Client: What surface of the target, a YkyB-like protein from Bacillota, does my nanobody cover?

The target sequence is MRYLKQNELDLASRYLFLSMAITVIRQDRKHMEQGKFKIKEPYMEMLGKMELEARKERRELRKQMDQMKLQVVESGRNDSFTSFLFLAHGYEEKRNYFNPAIRKKVENILFELMRRSQRSVQHDDQQPKVSNGNGPQE

The starting nanobody is QVQLVESGGGLVQAEGSLRLSCLVSGDVSKFYVMGWYRQAPGKQREFVARIDDGDTPVYADSVRGRFTISKDNSKKTLYLQMGSLQPEDTAVYYCRLIFGGDYWGQGTQVTVSS

Predicted starting complex, target first:
Amino acid sequence: MRYLKQNELDLASRYLFLSMAITVIRQDRKHMEQGKFKIKEPYMEMLGKMELEARKERRELRKQMDQMKLQVVESGRNDSFTSFLFLAHGYEEKRNYFNPAIRKKVENILFELMRRSQRSVQHDDQQPKVSNGNGPQE
Amino acid sequence: QVQLVESGGGLVQAEGSLRLSCLVSGDVSKFYVMGWYRQAPGKQREFVARIDDGDTPVYADSVRGRFTISKDNSKKTLYLQMGSLQPEDTAVYYCRLIFGGDYWGQGTQVTVSS
Repeated sequence: MRYLKQNELDLASRYLFLSMAITVIRQDRKHMEQGKFKIKEPYMEMLGKMELEARKERRELRKQMDQMKLQVVESGRNDSFTSFLFLAHGYEEKRNYFNPAIRKKVENILFELMRRSQRSVQHDDQQPKVSNGNGPQE
Repeated sequence: QVQLVESGGGLVQAEGSLRLSCLVSGDVSKFYVMGWYRQAPGKQREFVARIDDGDTPVYADSVRGRFTISKDNSKKTLYLQMGSLQPEDTAVYYCRLIFGGDYWGQGTQVTVSS
């Protein structure tokens, strides 16, 4: 009967795909820790910083979603599609995503996190006072 | 295999109280949403209340202040405490769980007499 407003959809979608990105980073950290690399510490450090940034953003997104009474949850999955329910105050909207498109969205977030993690460190030393901060570092 | 079993329904006088329970069986450990919905005769099923794994409740406007949703993870049970019941609350109440699937109980009848 009612659809999510664009800002509601954008917020809940960001939370959803960021949460997936966090899962991917955690899995990749495990695989790299066990992997046969000659030198793995720079990659492990980068993944650690990416996870930290992602968790900070997710906490802020969760606060905003709680204020707007928004929730998003997986409701079904097959080889081609994953279904999510976007729940707002008193109404809901089901969306089916093509699984490769989900992968692309998560990949784009991982690239974004990589850039933010490097800029956060470098910009404290070089750039004008511009912060992309989602709060202090952990 | 996830199953939901509601209980606690029945006949109650207006202004009375009832507590509904929904026992969840199966492996449901995290990142889920549970809720209560109701359907009166001749009407569409409507949202009553929901709660997520962070314990953030959301209520329909028609029940805010009268109903309280809660859960007990150790008992795998969802609750709906219903107070100040009115004849308009008469309906079949359904428990719902969303976690990798969308699961419904078979419902429990609540009848509020005037």

Consultant: It covers a set of strands bearing Q71, V73, E74, S75, L85, L87 and E92, neighboring loops including K69 and G90, and helical R62 at the edge. Numbering runs sequentially along each chain, without an antibody scheme. Every structure and binding outcome here is a computational prediction, not a measurement.

Client: With that nanobody as the baseline, what does T56N/V58N in CDR2 do?

Consultant: Predicted binding is reduced, so the baseline stays. Binder T56 only grazes the target, and N56 makes no lasting contact. N58 rests on target K69 as valine does. Contacts with target H89 appear, but binder Y37 loses its hydrogen bond to target E92, and binder R50 loses its bond to the K69 backbone and its packing against Q71. Neither mutation can be blamed individually.

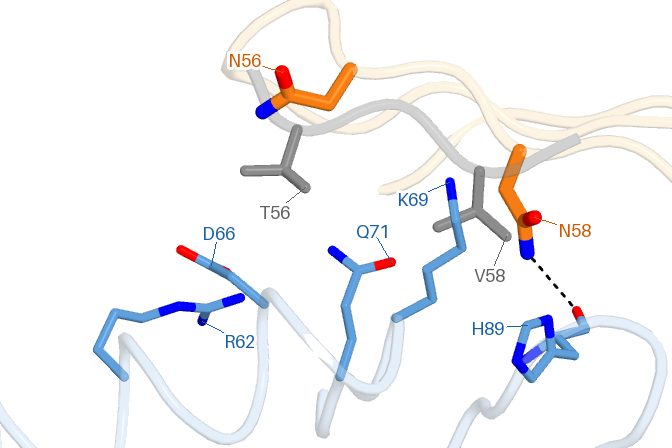
T56N/V58N, with old side chains gray, new ones orange, and target R62, D66, K69, Q71 and H89 blue. These views use one predicted model apiece and draw its polar contacts as dashes; the text goes by what most predictions agree on, which may be fewer bonds.

Client: What about R50Y, also in CDR2?

Consultant: It is predicted to destabilize the complex severely, and the mutant cannot be placed reliably. Binder R50 hydrogen-bonds to target Q71 and the backbones of K69, L87 and A88, while lying against Q71 and L87. A rigid tyrosine with one hydroxyl presumably cannot replace arginine's flexible reach and fan of donors.

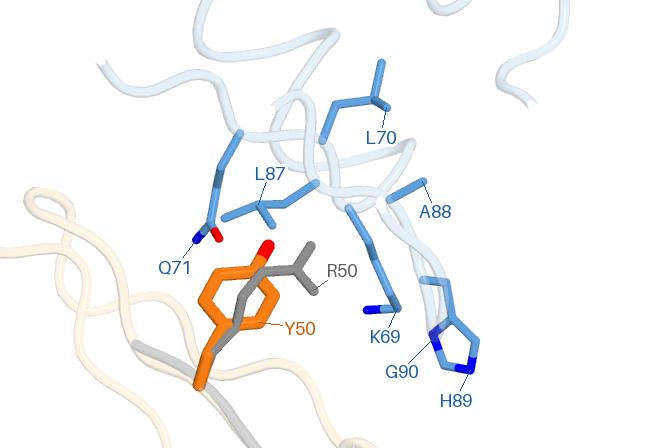
R50Y overlaid on the baseline pose, near target K69, Q71, L87 and A88.

Client: And T56Q/D102Y, spanning CDR2 and CDR3?

Consultant: Predicted binding falls sharply, with no dependable binding arrangement. Binder T56 is peripheral, and D102 only brushes target S75 and L85. Larger side chains might crowd these edges, but such light contacts do not explain the result.

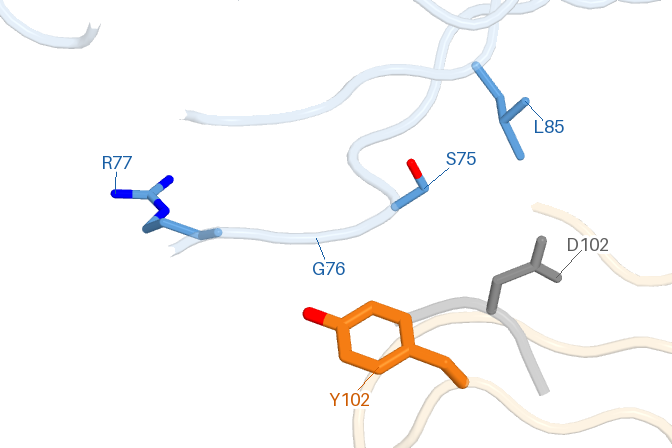
D102Y overlaid on the baseline pose, beside target S75, G76, R77 and L85.

Client: How does G54R in CDR2 fare?

Consultant: This mutation is predicted to boost binding and joins the baseline. The glycine has no steady partner, whereas binder R54 lies against target R62, and the backbone of binder T56 gains a hydrogen bond to target Q71. Both arginines are positive, but their flat guanidinium groups can stack, so the added contact may outweigh the repulsion.

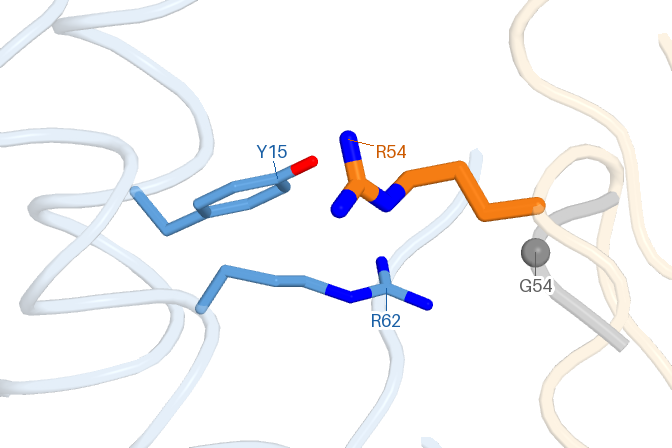
G54R with target Y15 and R62.

Client: What happens with R50N on that baseline?

Consultant: It is predicted to diminish binding. Binder N50 just skims target Q71 and L87, without arginine's hydrogen bonds. Binder V33 picks up contact with Q71, but D52 stops packing there, and the backbone bonds from binder T56 to Q71 and binder Y59 to target H89 disappear. Asparagine is polar but probably too short. Together with tyrosine, it suggests this site needs both reach and multiple donors.

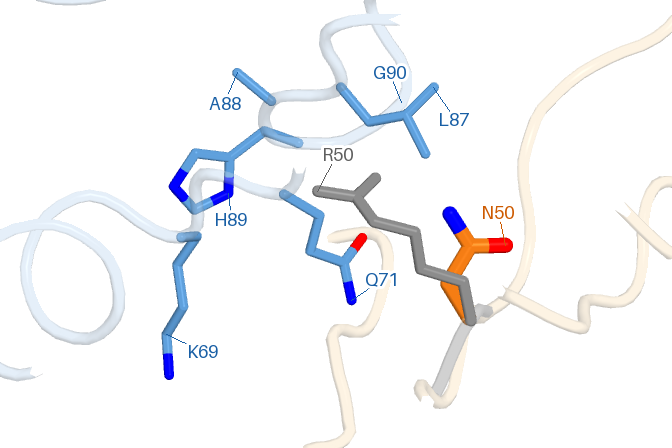
R50N with target K69, Q71, L87, A88, H89 and G90.

Client: Moving to CDR1, what about V33F?

Consultant: Predicted binding is greatly reduced. Binder V33 nestles against target V73 and L87, while phenylalanine keeps only L87. Binder R50 also loses its bond to the L87 backbone, and binder D52 and T56 lose contacts with target Q71. The ring is hydrophobic, but seems too bulky to let its neighbors settle.

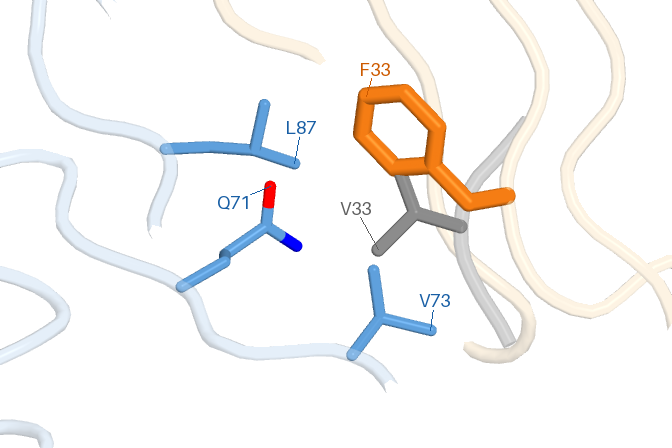
V33F with target Q71, V73 and L87.

Client: What does R96S do in CDR3?

Consultant: The mutant is predicted to be much less stable as a complex, and its position is uncertain. Binder R96 forms a salt bridge with target E92. Short, neutral serine cannot reproduce it, which suggests that this charge pair anchors the nanobody.

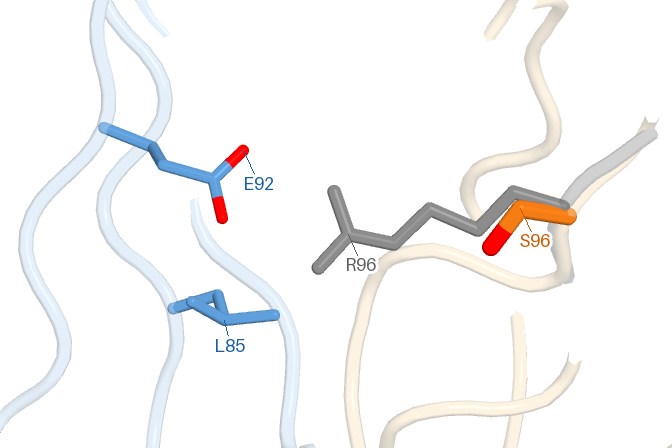
R96S overlaid on the baseline pose, with target L85 and E92.

Client: And P57I in CDR2 together with F99S in CDR3?

Consultant: The pair is predicted to stabilize the complex, and both enter the baseline. Neither proline nor isoleucine at binder position 57 steadily touches the target, and S99 grazes target E74 just as phenylalanine does. The contacts leave the gain unexplained. Altered loop shape is possible, but neither mutation can take sole credit.

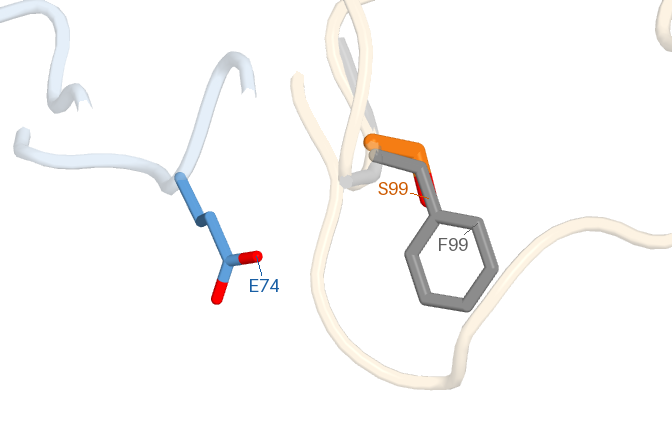
F99S beside target E74.

Client: How about V33I/R96M?

Consultant: Binding is predicted to drop steeply, and no trustworthy pose emerges. Methionine has length but lacks the charge to pair with target E92, while isoleucine adds bulk where binder V33 meets target V73 and L87. Given R96S, losing the salt bridge could suffice, so isoleucine's own effect remains unknown.

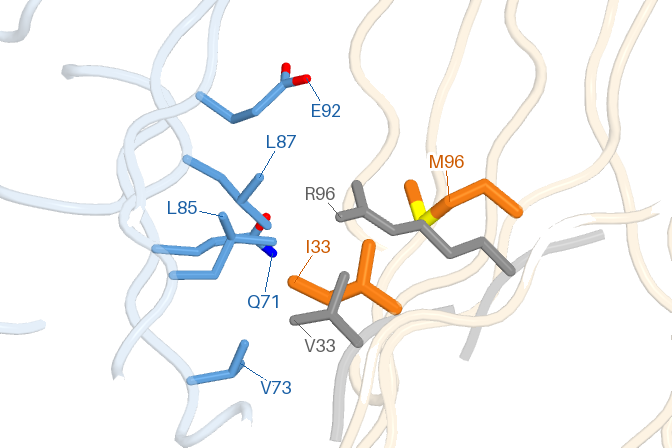
V33I/R96M with target Q71, V73, L85, L87 and E92.

Client: What comes of T56S?

Consultant: Predicted binding is essentially unchanged, and the baseline keeps threonine. Binder S56 preserves the backbone hydrogen bond to target Q71 and adds a bond to D66, while binder framework residue F47 loses contact with target G90. An extra hydrogen bond need not pay, perhaps because water can satisfy the same groups.

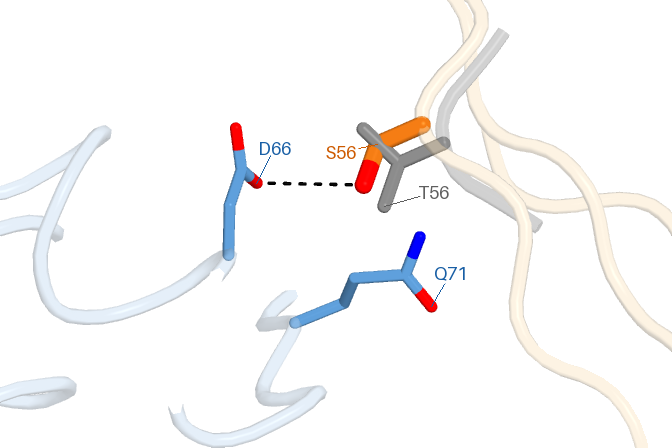
T56S with target D66 and Q71.

Client: What about the CDR2 neighbors, D52N/D53F?

Consultant: Predicted binding is improved, making this mutant the baseline. Binder N52 still lies against target Q71 but lacks aspartate's hydrogen bond to it. The starting salt bridge from D52 to target R62 is already absent before this change. Binder position 53 has no steady contact either way, and F47 loses target G90. These contacts do not account for the gain. Removing negative charge might help, but the mutations' effects cannot be separated.

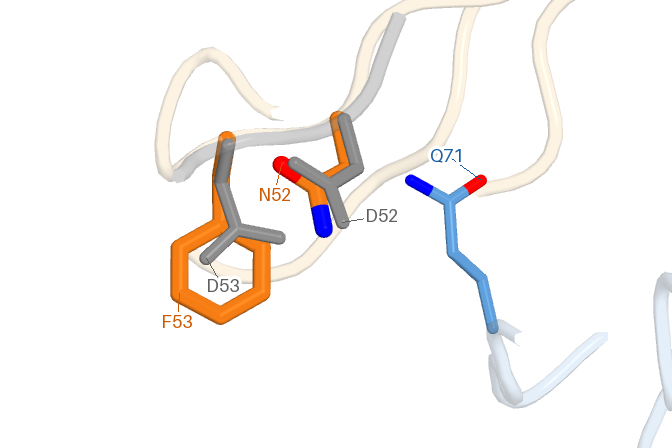
D52N/D53F near target Q71.

Client: And I98N/D102M in CDR3?

Consultant: They are predicted to destabilize the complex greatly, leaving its geometry unresolved. In the baseline, binder I98 covers target V73, S75, L85 and L87, a largely hydrophobic patch, whereas D102 merely skirts it. Polar asparagine is a plausible culprit, though methionine may contribute.

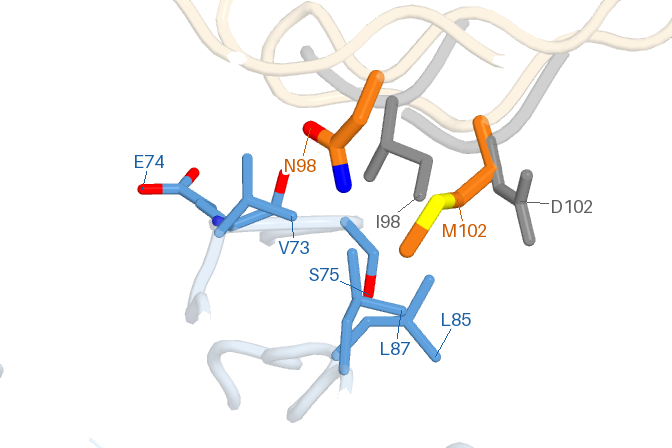
I98N/D102M overlaid on the baseline pose, with target V73, E74, S75, L85 and L87.

Client: How does G100A/D102Y turn out?

Consultant: A large loss of binding is predicted, without a reliable placement. Binder G100 makes a backbone-to-backbone hydrogen bond with target E74, and even a methyl group could hinder that close approach. However, D102Y, near target S75 and L85, also appears in the T56Q/D102Y mutant, so either mutation could be responsible.

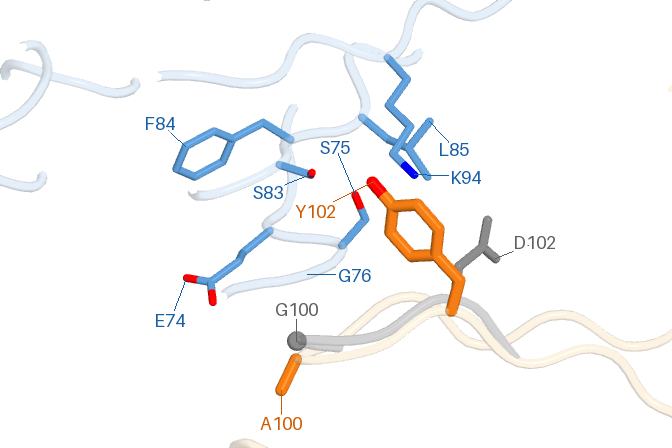
G100A/D102Y overlaid on the baseline pose, near target E74, S75, G76 and L85.

Client: What is the effect of V58L/I98S?

Consultant: This pair is predicted to diminish binding drastically, and the pose is again in doubt. Leucine enlarges the binder side chain facing target K69, while small, polar serine replaces the isoleucine over target V73, L85 and L87. Lost hydrophobic coverage would fit the I98N mutant too, though leucine's share is unknown.

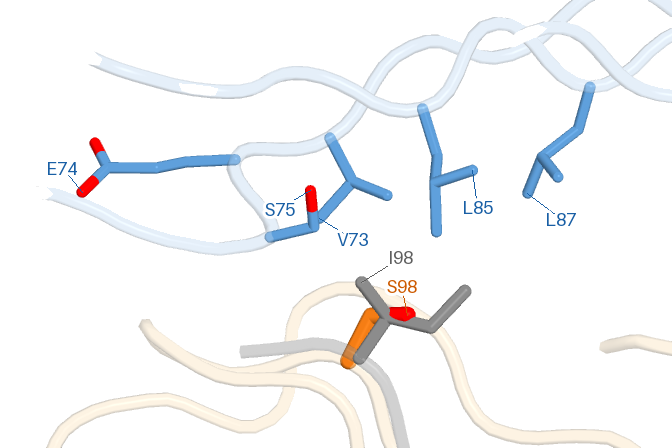
I98S overlaid on the baseline pose, with target V73, E74, S75, L85 and L87.

Client: What about T56S now that the baseline carries D52N/D53F?

Consultant: Predicted binding again stays about level, so threonine remains. Serine keeps the backbone bond to target Q71 and adds the one to D66. Either small hydroxyl side chain appears acceptable.

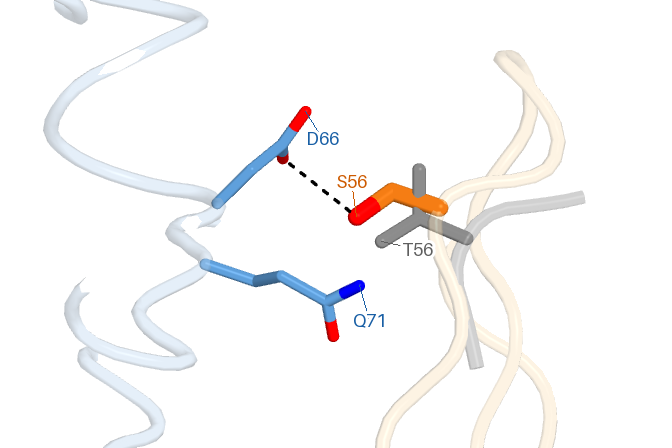
T56S in the updated baseline, with target D66 and Q71.

Client: And K30D in CDR1?

Consultant: It makes no appreciable difference to predicted binding and is not kept. Neither side chain touches the target consistently, which probably explains why reversing the charge matters so little. A hydrogen bond from binder framework residue D61 to target H89 drops out at no evident cost.

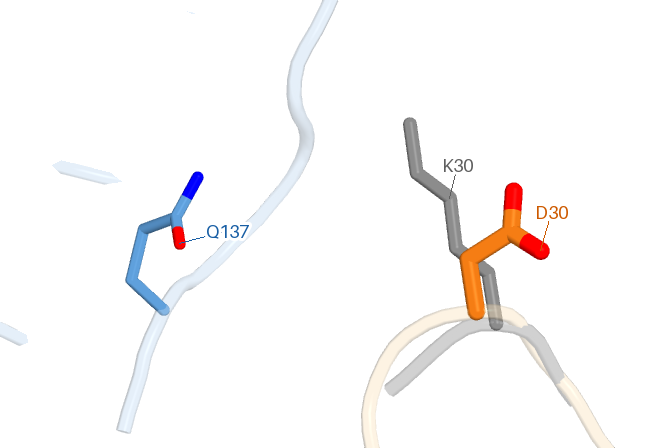
K30D with target Q137.

Client: What does I98Y/G100S do?

Consultant: Predicted binding is strongly reduced, with no convincing pose. Tyrosine may be too large for the place binder I98 occupies over target V73, L85 and L87. Serine may disturb the close backbone pairing of binder G100 with target E74. Either or both could be at fault.

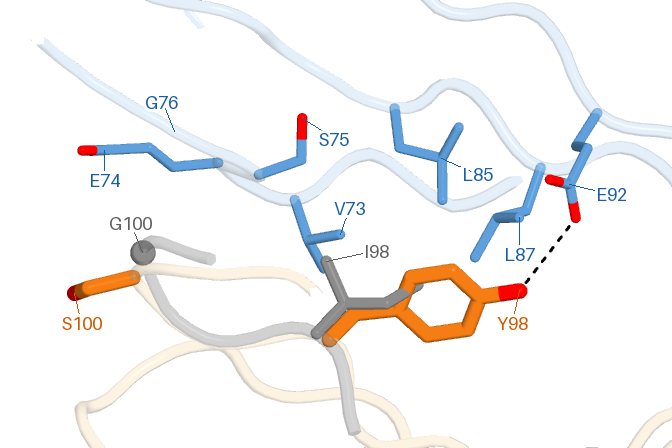
I98Y/G100S with target V73, E74, S75, L85, L87 and E92.

Client: Which design comes out best overall?

Consultant: The baseline carrying D52N/D53F/G54R/P57I/F99S. Its predicted binding is far better than the starting nanobody's, and its interface is modelled with confidence.

Its sequence is QVQLVESGGGLVQAEGSLRLSCLVSGDVSKFYVMGWYRQAPGKQREFVARINFRDTIVYADSVRGRFTISKDNSKKTLYLQMGSLQPEDTAVYYCRLISGGDYWGQGTQVTVSS

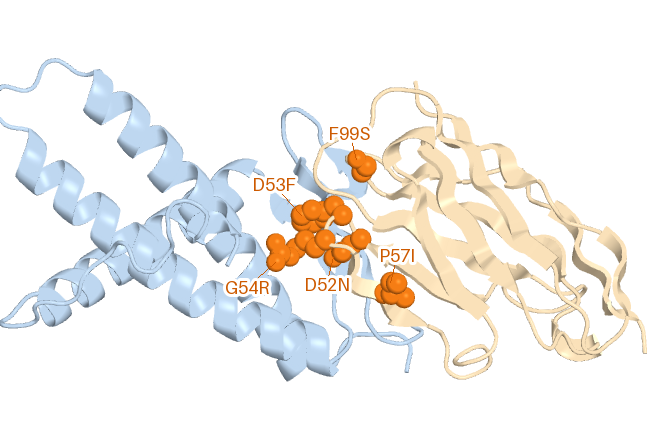
The final complex, with the target pale blue, the binder pale orange and side chains that differ from the start as orange spheres.

Client: So what does this target want from a binder?

Consultant: The predictions favor arginine at binder position 50, reaching target Q71 and the K69, L87 and A88 backbones, and arginine at 96, pairing with target E92. They favor compact hydrophobic side chains over target V73, L85 and L87, supplied by binder V33 and I98. Binder G100 and G101 pair their backbones with target E74 and S75, so glycine is the cautious choice there. The case for I98 and G100 rests on double mutants, and G101 is untested.

Around that core, the predictions favor binder R54 against target R62 despite the like charges, and accept threonine or serine at 56. N52/F53 and I57/S99 are favored as pairs, for reasons the contacts do not reveal. They argue against replacing R50, neutralizing R96 or putting a bulky ring at 33, and, less certainly, against polar or oversized residues at 98 and larger side chains at 100 and 102.